Our target was a DUF1987 domain-containing protein from Bacteroidota. Its site spanned helices and neighbouring loops, mixing aromatic, polar and charged side chains.

The target sequence: MDNLIISGSNQTPTIKLQRGLIEISGRSIPEDPVAFYRPVMEWLNTYVENLPEFTQINLQFEYINTSSSKALHNILKTLNDKCDESHKMEINWFYEEGDDDMFELGQFFEPYLRIPMKYIQTAE

We began with this 90-residue minibinder: SREEKERILEAGIARLRERKRRGRGLEGRARRIVLLVLAILDPDSAEDLDDLSEEEIEERFDEFIENAESEEMRRKLRELRELYREIRRQ

Predicted structure:
Amino acid sequence: MDNLIISGSNQTPTIKLQRGLIEISGRSIPEDPVAFYRPVMEWLNTYVENLPEFTQINLQFEYINTSSSKALHNILKTLNDKCDESHKMEINWFYEEGDDDMFELGQFFEPYLRIPMKYIQTAE
Amino acid sequence: SREEKERILEAGIARLRERKRRGRGLEGRARRIVLLVLAILDPDSAEDLDDLSEEEIEERFDEFIENAESEEMRRKLRELRELYREIRRQ
């Protein structure tokens, strides 16, 4: 399967999807979140049918609204349902110093995922 | 599934319990978690959830509680609503 690369804007994150590495970063307030995230979900649905031994997931949101957070939930659930001892995954959850809201969003997802989450503080 | 929905509700409850324990006026942060939980539980929910009034959030809670799939779901929805109400009063 081919890599998926979406260049970010002031309202949409940069997305880089490849075998073994899933990266989403920037601001997520798309006008049509279902349409924006649809190709990401389609790529992921194919990806999870033939997982590598390890997938690194790097999530670094400057800002994310509720509808995008729901889309992120669906992304994480899709991956979580398919990870196992032979196909391991790890989440790096990046948050800026003092951004308690972003840190708490990671804390919301963490307890119902099997995928371990590392919190990585960055400078503002 | 119902088990997944229960886990999502527990995650929301855990977040609000932590915010209540810390006691600072963090109503806006609690609101984001509540809206996210409600959005996940209702896949057909409106994309403009961030614009809901507090009255509209209460109506959504009432609807979810009335239509809860089980008594356990109903209990968790009531707990989440009460935690949110308590935080808003701080």

Every structure here was predicted, and every outcome was computed from those structures rather than measured. Each variant was compared with the working design, the best one up to that point. Changes were always to the binder.

## Variant 1

With p.Asp50Asn, predicted engagement with the target remained steady. In a binder loop, Asp50 had packed against target Thr66 and hydrogen-bonded to its side chain and backbone. Asparagine kept only the backbone bond, at little apparent cost, but was not adopted.

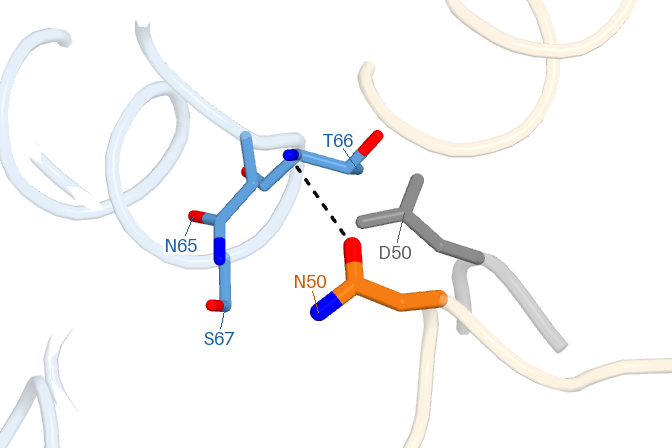
Here is p.Asp50Asn, old side chain gray and new orange, with target Asn65, Thr66 and Ser67 in blue. Here and below, any dashes link polar atoms that lie close in one sampled model; the text follows the consensus of the predictions, so the two can differ.

## Variant 2

With p.Ile40Gln installed, the design was predicted to be a far inferior binder. Both side chains, on helix 2, lay against target His73 and Phe108, so the likely trouble was a polar amide where those rings favored hydrocarbon. Some helix 1 packing also disappeared.

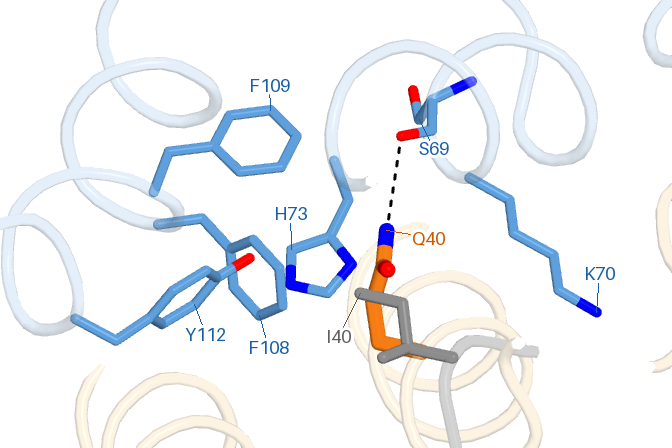
This is p.Ile40Gln with target Ser69, Lys70, His73, Phe108, Phe109 and Tyr112.

## Variant 3

Carrying p.Arg29Ile/p.Leu36Pro/p.Pro43Glu, the binder was expected to bind less readily. Ile29 gave up salt bridges to target Asp100 and Asp101, and Glu43 lost a backbone hydrogen bond to target Lys70. Pro36 retained target Ser69 but lost Lys70 and Phe108. Proline may also have strained helix 2, though this variant could not separate the causes.

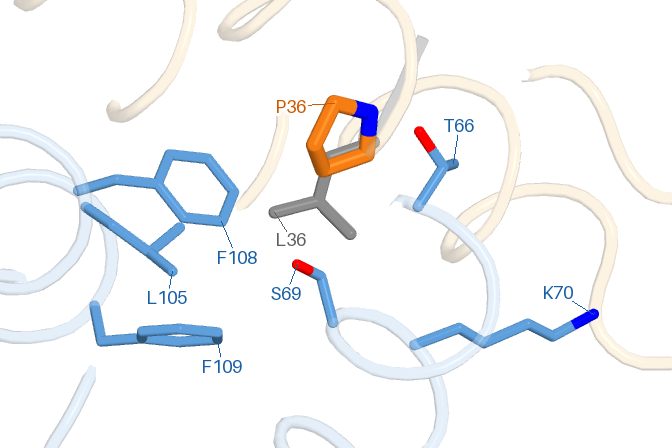
Here is p.Leu36Pro with target Ser69, Lys70, Phe108 and their neighbours.

## Variant 4

Adding p.Arg15Glu/p.Ala39Leu/p.Asp50Leu made predicted binding far weaker. On helix 1, Glu15 traded a hydrogen bond with target Gln107 for one to the Phe108 backbone, and brought negative charge toward an acidic patch. Leu39 added packing on target Thr66 and Lys70, while Leu50 lost the hydrogen bonds to Thr66. Repulsion and lost polar contacts may both have mattered.

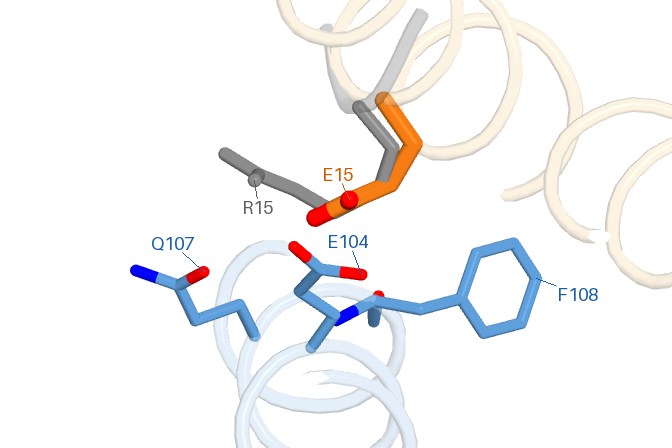
This is p.Arg15Glu with target Glu104, Gln107 and Phe108.

## Variant 5

What p.Glu72Thr did, basically, was leave predicted binding as it was. On helix 4, neither side chain made lasting contact with the target.

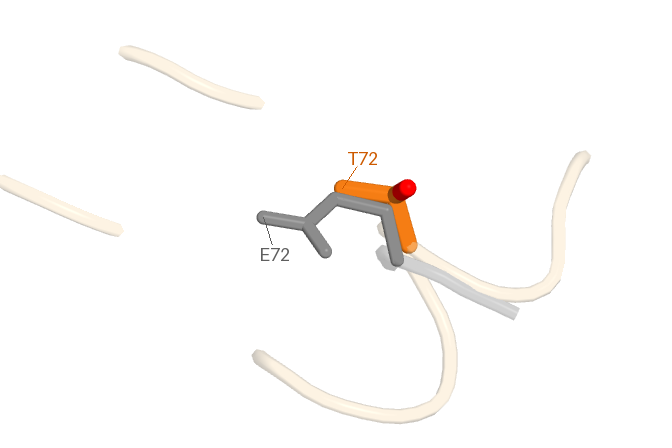
Here is p.Glu72Thr, with no target residue near enough to draw.

## Variant 6

The p.Leu36Asn variant's modelled engagement faded. Leucine had rested against target Ser69, Lys70 and Phe108; asparagine offered just a hydrogen bond to Ser69. Binder Ile33 also came off Phe108. The polar bond apparently could not replace that hydrophobic cover.

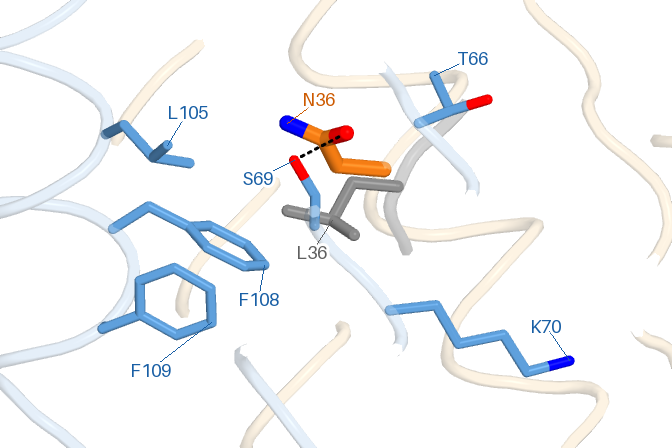
This is p.Leu36Asn with target Ser69, Lys70, Phe108 and their neighbours.

## Variant 7

With p.Gly12Ile installed, we had a much poorer predicted binder. Glycine, on helix 1, had only grazed target Phe108. Isoleucine packed there, but binder Arg7, Ile8 and Ala11 lost their packing on target Tyr112, His73 and Phe108, respectively. The bulk probably wedged the helix away.

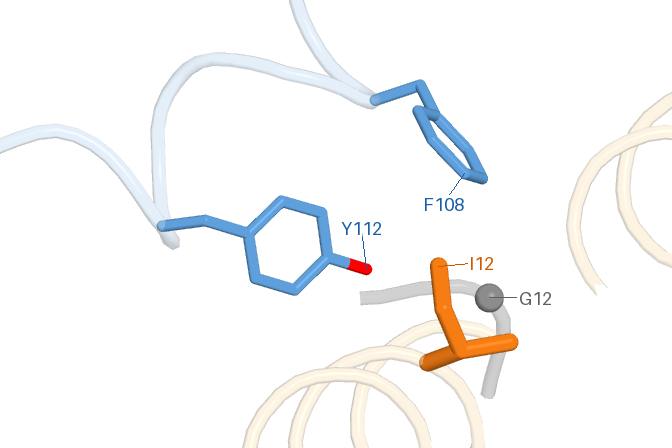
Here is p.Gly12Ile with target Phe108 and Tyr112.

## Variant 8

Given p.Ile40Thr, the binder was predicted to bind far less readily. Threonine still reached target His73 but no longer Phe108. Together with the glutamine result, this suggested that position 40 needed a substantial nonpolar side chain.

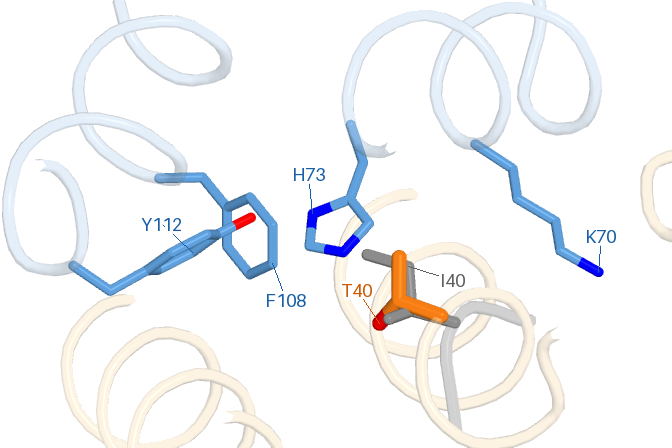
This is p.Ile40Thr with target Lys70, His73, Phe108 and Tyr112.

## Variant 9

Adding p.Arg29Ile/p.Pro43Glu/p.Ala46Asp made computed binding tighter. On helix 2, Ile29 dropped arginine's salt bridges and lay against target Asp101 and Glu104, while binder Arg15 gained a salt bridge to Glu104. In the loop, Glu43 and Asp46 merely brushed target Lys70 and Val34, respectively.

No single change could take the credit, but two had also appeared in variant 3, casting suspicion on the proline there. All three changes entered the working design.

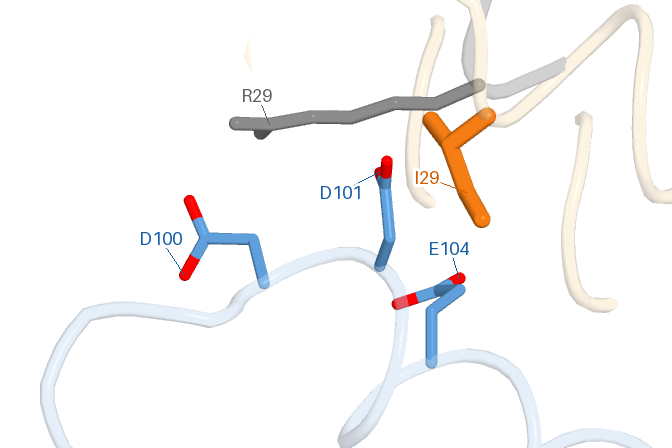
Here is p.Arg29Ile with target Asp100, Asp101 and Glu104.

## Variant 10

What p.Leu36Phe/p.Glu43Leu/p.Asp50Phe did was sharply reduce predicted binding. It replaced the leucine beside target Phe108 and the aspartate bonded to target Thr66, but the complex could not be modelled reliably, so no new contacts could explain the loss.

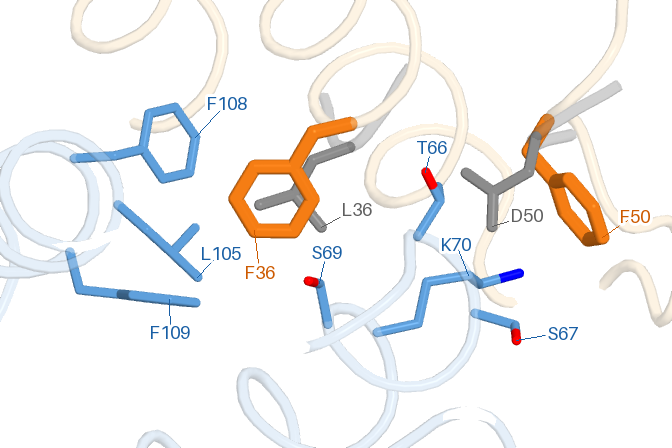
These are p.Leu36Phe/p.Asp50Phe with target Thr66, Ser69, Lys70, Phe108 and their neighbours.

## Variant 11

With p.Glu4Gln/p.Leu35Ile/p.Leu36Phe, predicted engagement fell steeply. Gln4 still touched target Lys77 but lost the salt bridge, and Ile35 settled against target Thr66. Phe36 reached target Leu105 and Phe109 while leaving Lys70, and binder Ile33 lost target Phe108. The larger ring may have crowded the interface, though it was never tested alone.

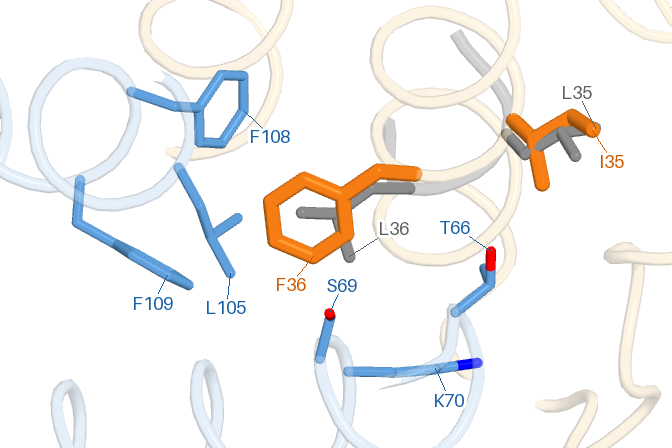
These are p.Leu35Ile/p.Leu36Phe with target Thr66, Ser69, Lys70, Leu105, Phe108 and Phe109.

## Variant 12

With p.Arg19Leu installed, the design was a superior binder in the prediction. In the working design, Arg19 on helix 1 had scarcely reached target Glu104. Leucine packed against it, plausibly along its hydrocarbon stem. Binder Arg22 gained salt bridges to target Asp100 and Glu104, and binder Arg32 to Asp101, perhaps because a competing positive charge was gone. Leu19 was carried forward.

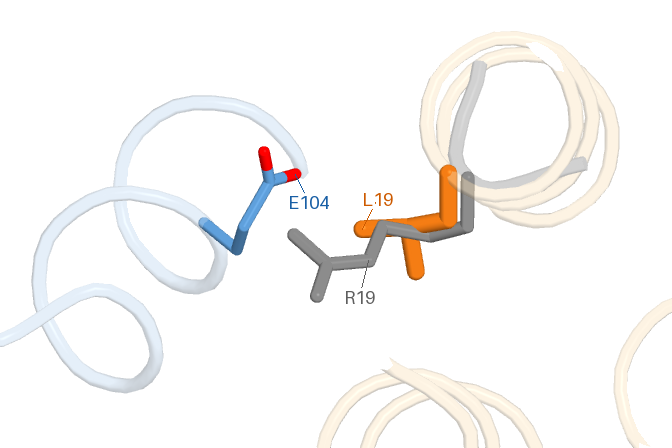
Here is p.Arg19Leu with target Glu104.

## Variant 13

Bearing p.Ala39Asp/p.Ser45Gln/p.Asp50Leu, the binder was expected to bind less readily. Asp39 gained a salt bridge to target Lys70, and Gln45 preserved a backbone bond to that lysine. Leu50, however, lay against target Asn65 and Thr66 without aspartate's hydrogen bonds, and binder Asp46 left target Val34. The loop's losses may have outweighed the new bridge.

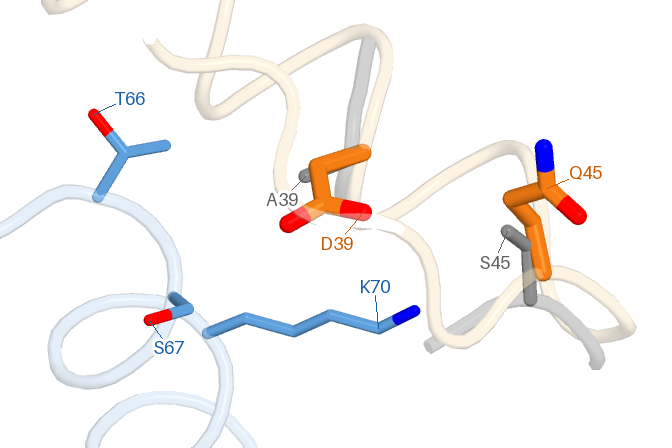
These are p.Ala39Asp/p.Ser45Gln with target Thr66, Ser67 and Lys70.

## Variant 14

Adding p.Arg7His made essentially no difference to predicted binding. Arginine had leaned on target Tyr112, whereas histidine hardly met it, suggesting this helix 1 contact was dispensable. The working design kept arginine.

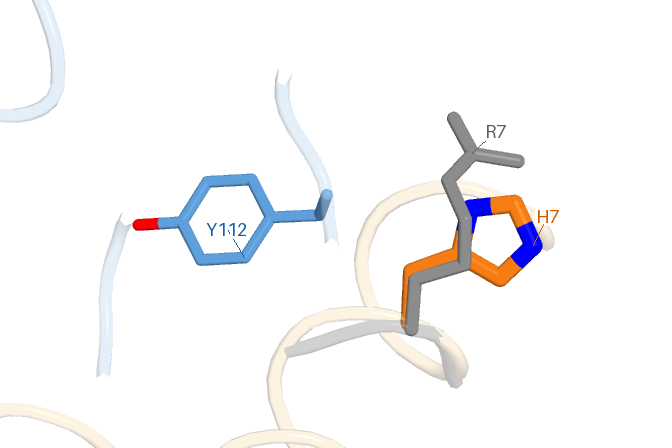
Here is p.Arg7His with target Tyr112.

## Variant 15

What p.Leu19Trp did, basically, was reduce computed binding. Tryptophan kept the packing on target Glu104 and added a hydrogen bond, but binder Arg22 lost its bridge to target Asp100, and binder Arg7 left target Tyr112. The large ring probably disturbed how helix 1 sat.

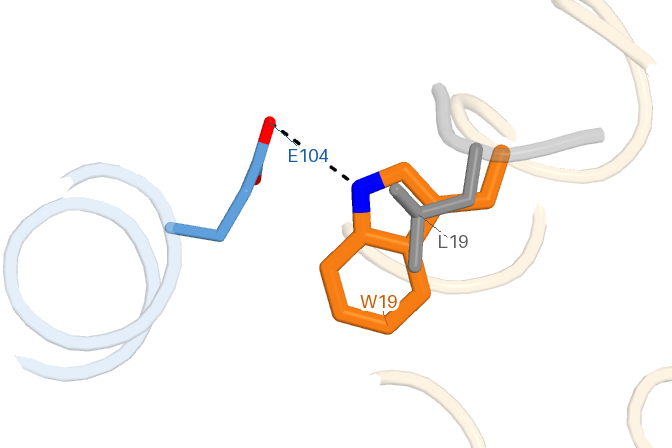
This is p.Leu19Trp with target Glu104.

## Variant 16

The p.Arg32Lys/p.Ile33Asn/p.Ala39Tyr variant's predicted engagement dropped greatly. Lys32 kept the bridge to target Asp101 but lost Tyr63, while Tyr39 spread over target Thr66, Ser67 and Lys70. Asn33 only skimmed target Phe108, where isoleucine had packed, and binder Ala11 and Leu19 lost packing too. Uncovering Phe108 was a plausible cause, though not an isolated one.

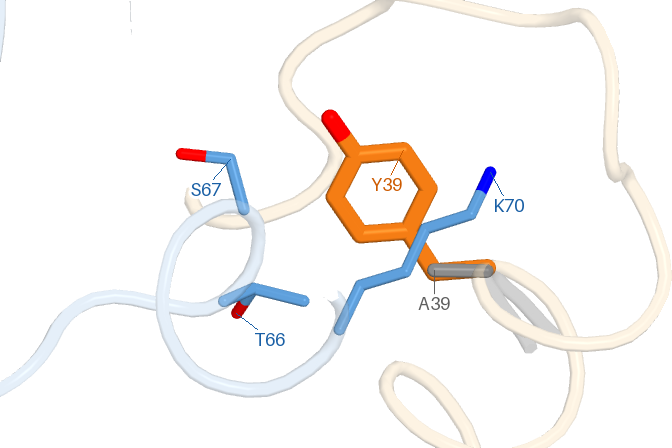
Here is p.Ala39Tyr with target Thr66, Ser67 and Lys70.

## Variant 17

With p.Leu19Phe/p.Arg32Tyr/p.Ala39Ser installed, the prediction was a roughly equivalent binder. Phe19 still met target Glu104, and Ser39 kept the backbone bond to target Lys70. Tyr32 exchanged the bridge to target Asp101 for broad packing and hydrogen bonds to Ser69 and the Ile64 and Asn65 backbones. Contacts with target Asp100 and the Thr66 backbone were lost elsewhere. Gains and losses seemingly cancelled, and the working design stayed.

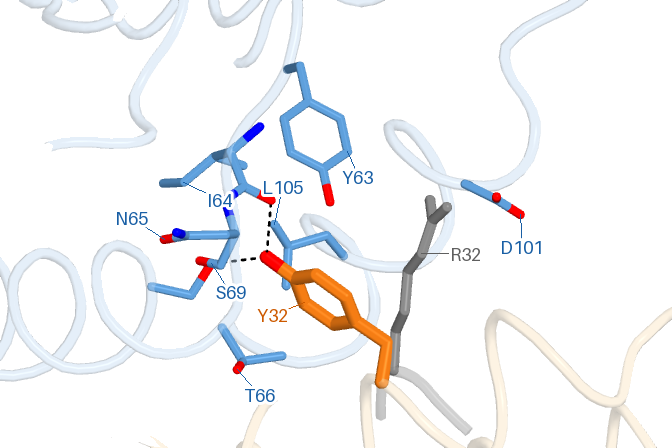
This is p.Arg32Tyr with target Tyr63, Ile64, Asn65, Thr66, Ser69, Asp101 and Leu105.

## Variant 18

Carrying p.Ala11Phe/p.Ile40Met/p.Asp46Val, the binder was predicted to bind much less readily. Met40 and Val46 kept their predecessors' partners. Phe11 retained target Tyr112 but moved from Phe108 to Pro111, while binder Arg7 and Ile8 lost target Tyr112 and His73, respectively. This resembled the apparent wedging at position 12, although the other changes may have contributed.

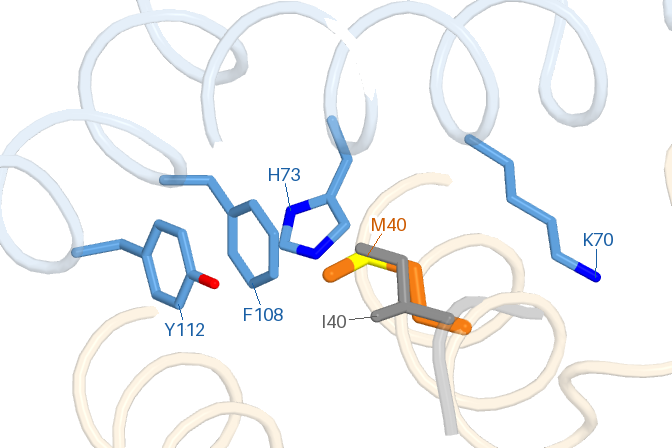
Here is p.Ile40Met with target Lys70, His73, Phe108 and Tyr112.

## What the predictions favored

The best design overall carried p.Arg19Leu/p.Arg29Ile/p.Pro43Glu/p.Ala46Asp. It was predicted to bind better than the starting design, with a confidently modelled interface.

Its sequence: SREEKERILEAGIARLRELKRRGRGLEGIARRIVLLVLAILDEDSDEDLDDLSEEEIEERFDEFIENAESEEMRRKLRELRELYREIRRQ

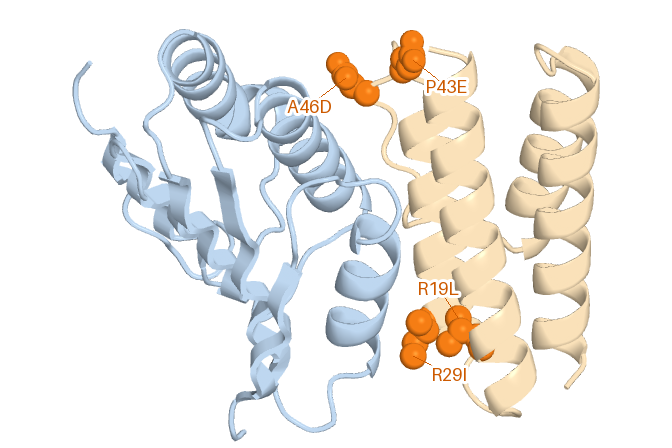
This is the whole complex, target pale blue and binder pale orange, with side chains that differ from the start as orange spheres.

So what did this target want? The predictions favored hydrophobic cover over its Phe108 and nearby His73 and Tyr112, supplied by binder Ile8, Ile33, Leu36, Val37 and Ile40. They also favored small residues where helix 1 came close, at Gly12 and probably Ala11.

At the target's acidic Asp100, Asp101 and Glu104, the favored arrangement mixed binder arginines at 15, 22 and 32 with medium-sized nonpolar residues at 19 and 29. Elsewhere, the binder's backbone at 39, 42 and 45 held target Lys70, Glu4 paired with target Lys77, and position 50 hydrogen-bonded to target Thr66, with aspartate or asparagine serving about equally.

The predictions argued against polar side chains at binder positions 36 and 40, bulk at 12 and tryptophan at 19. Less certainly, because these came in combinations, they disfavored phenylalanine at 11 or 36, proline at 36, an acid at 15, asparagine at 33 and hydrophobic residues at 50.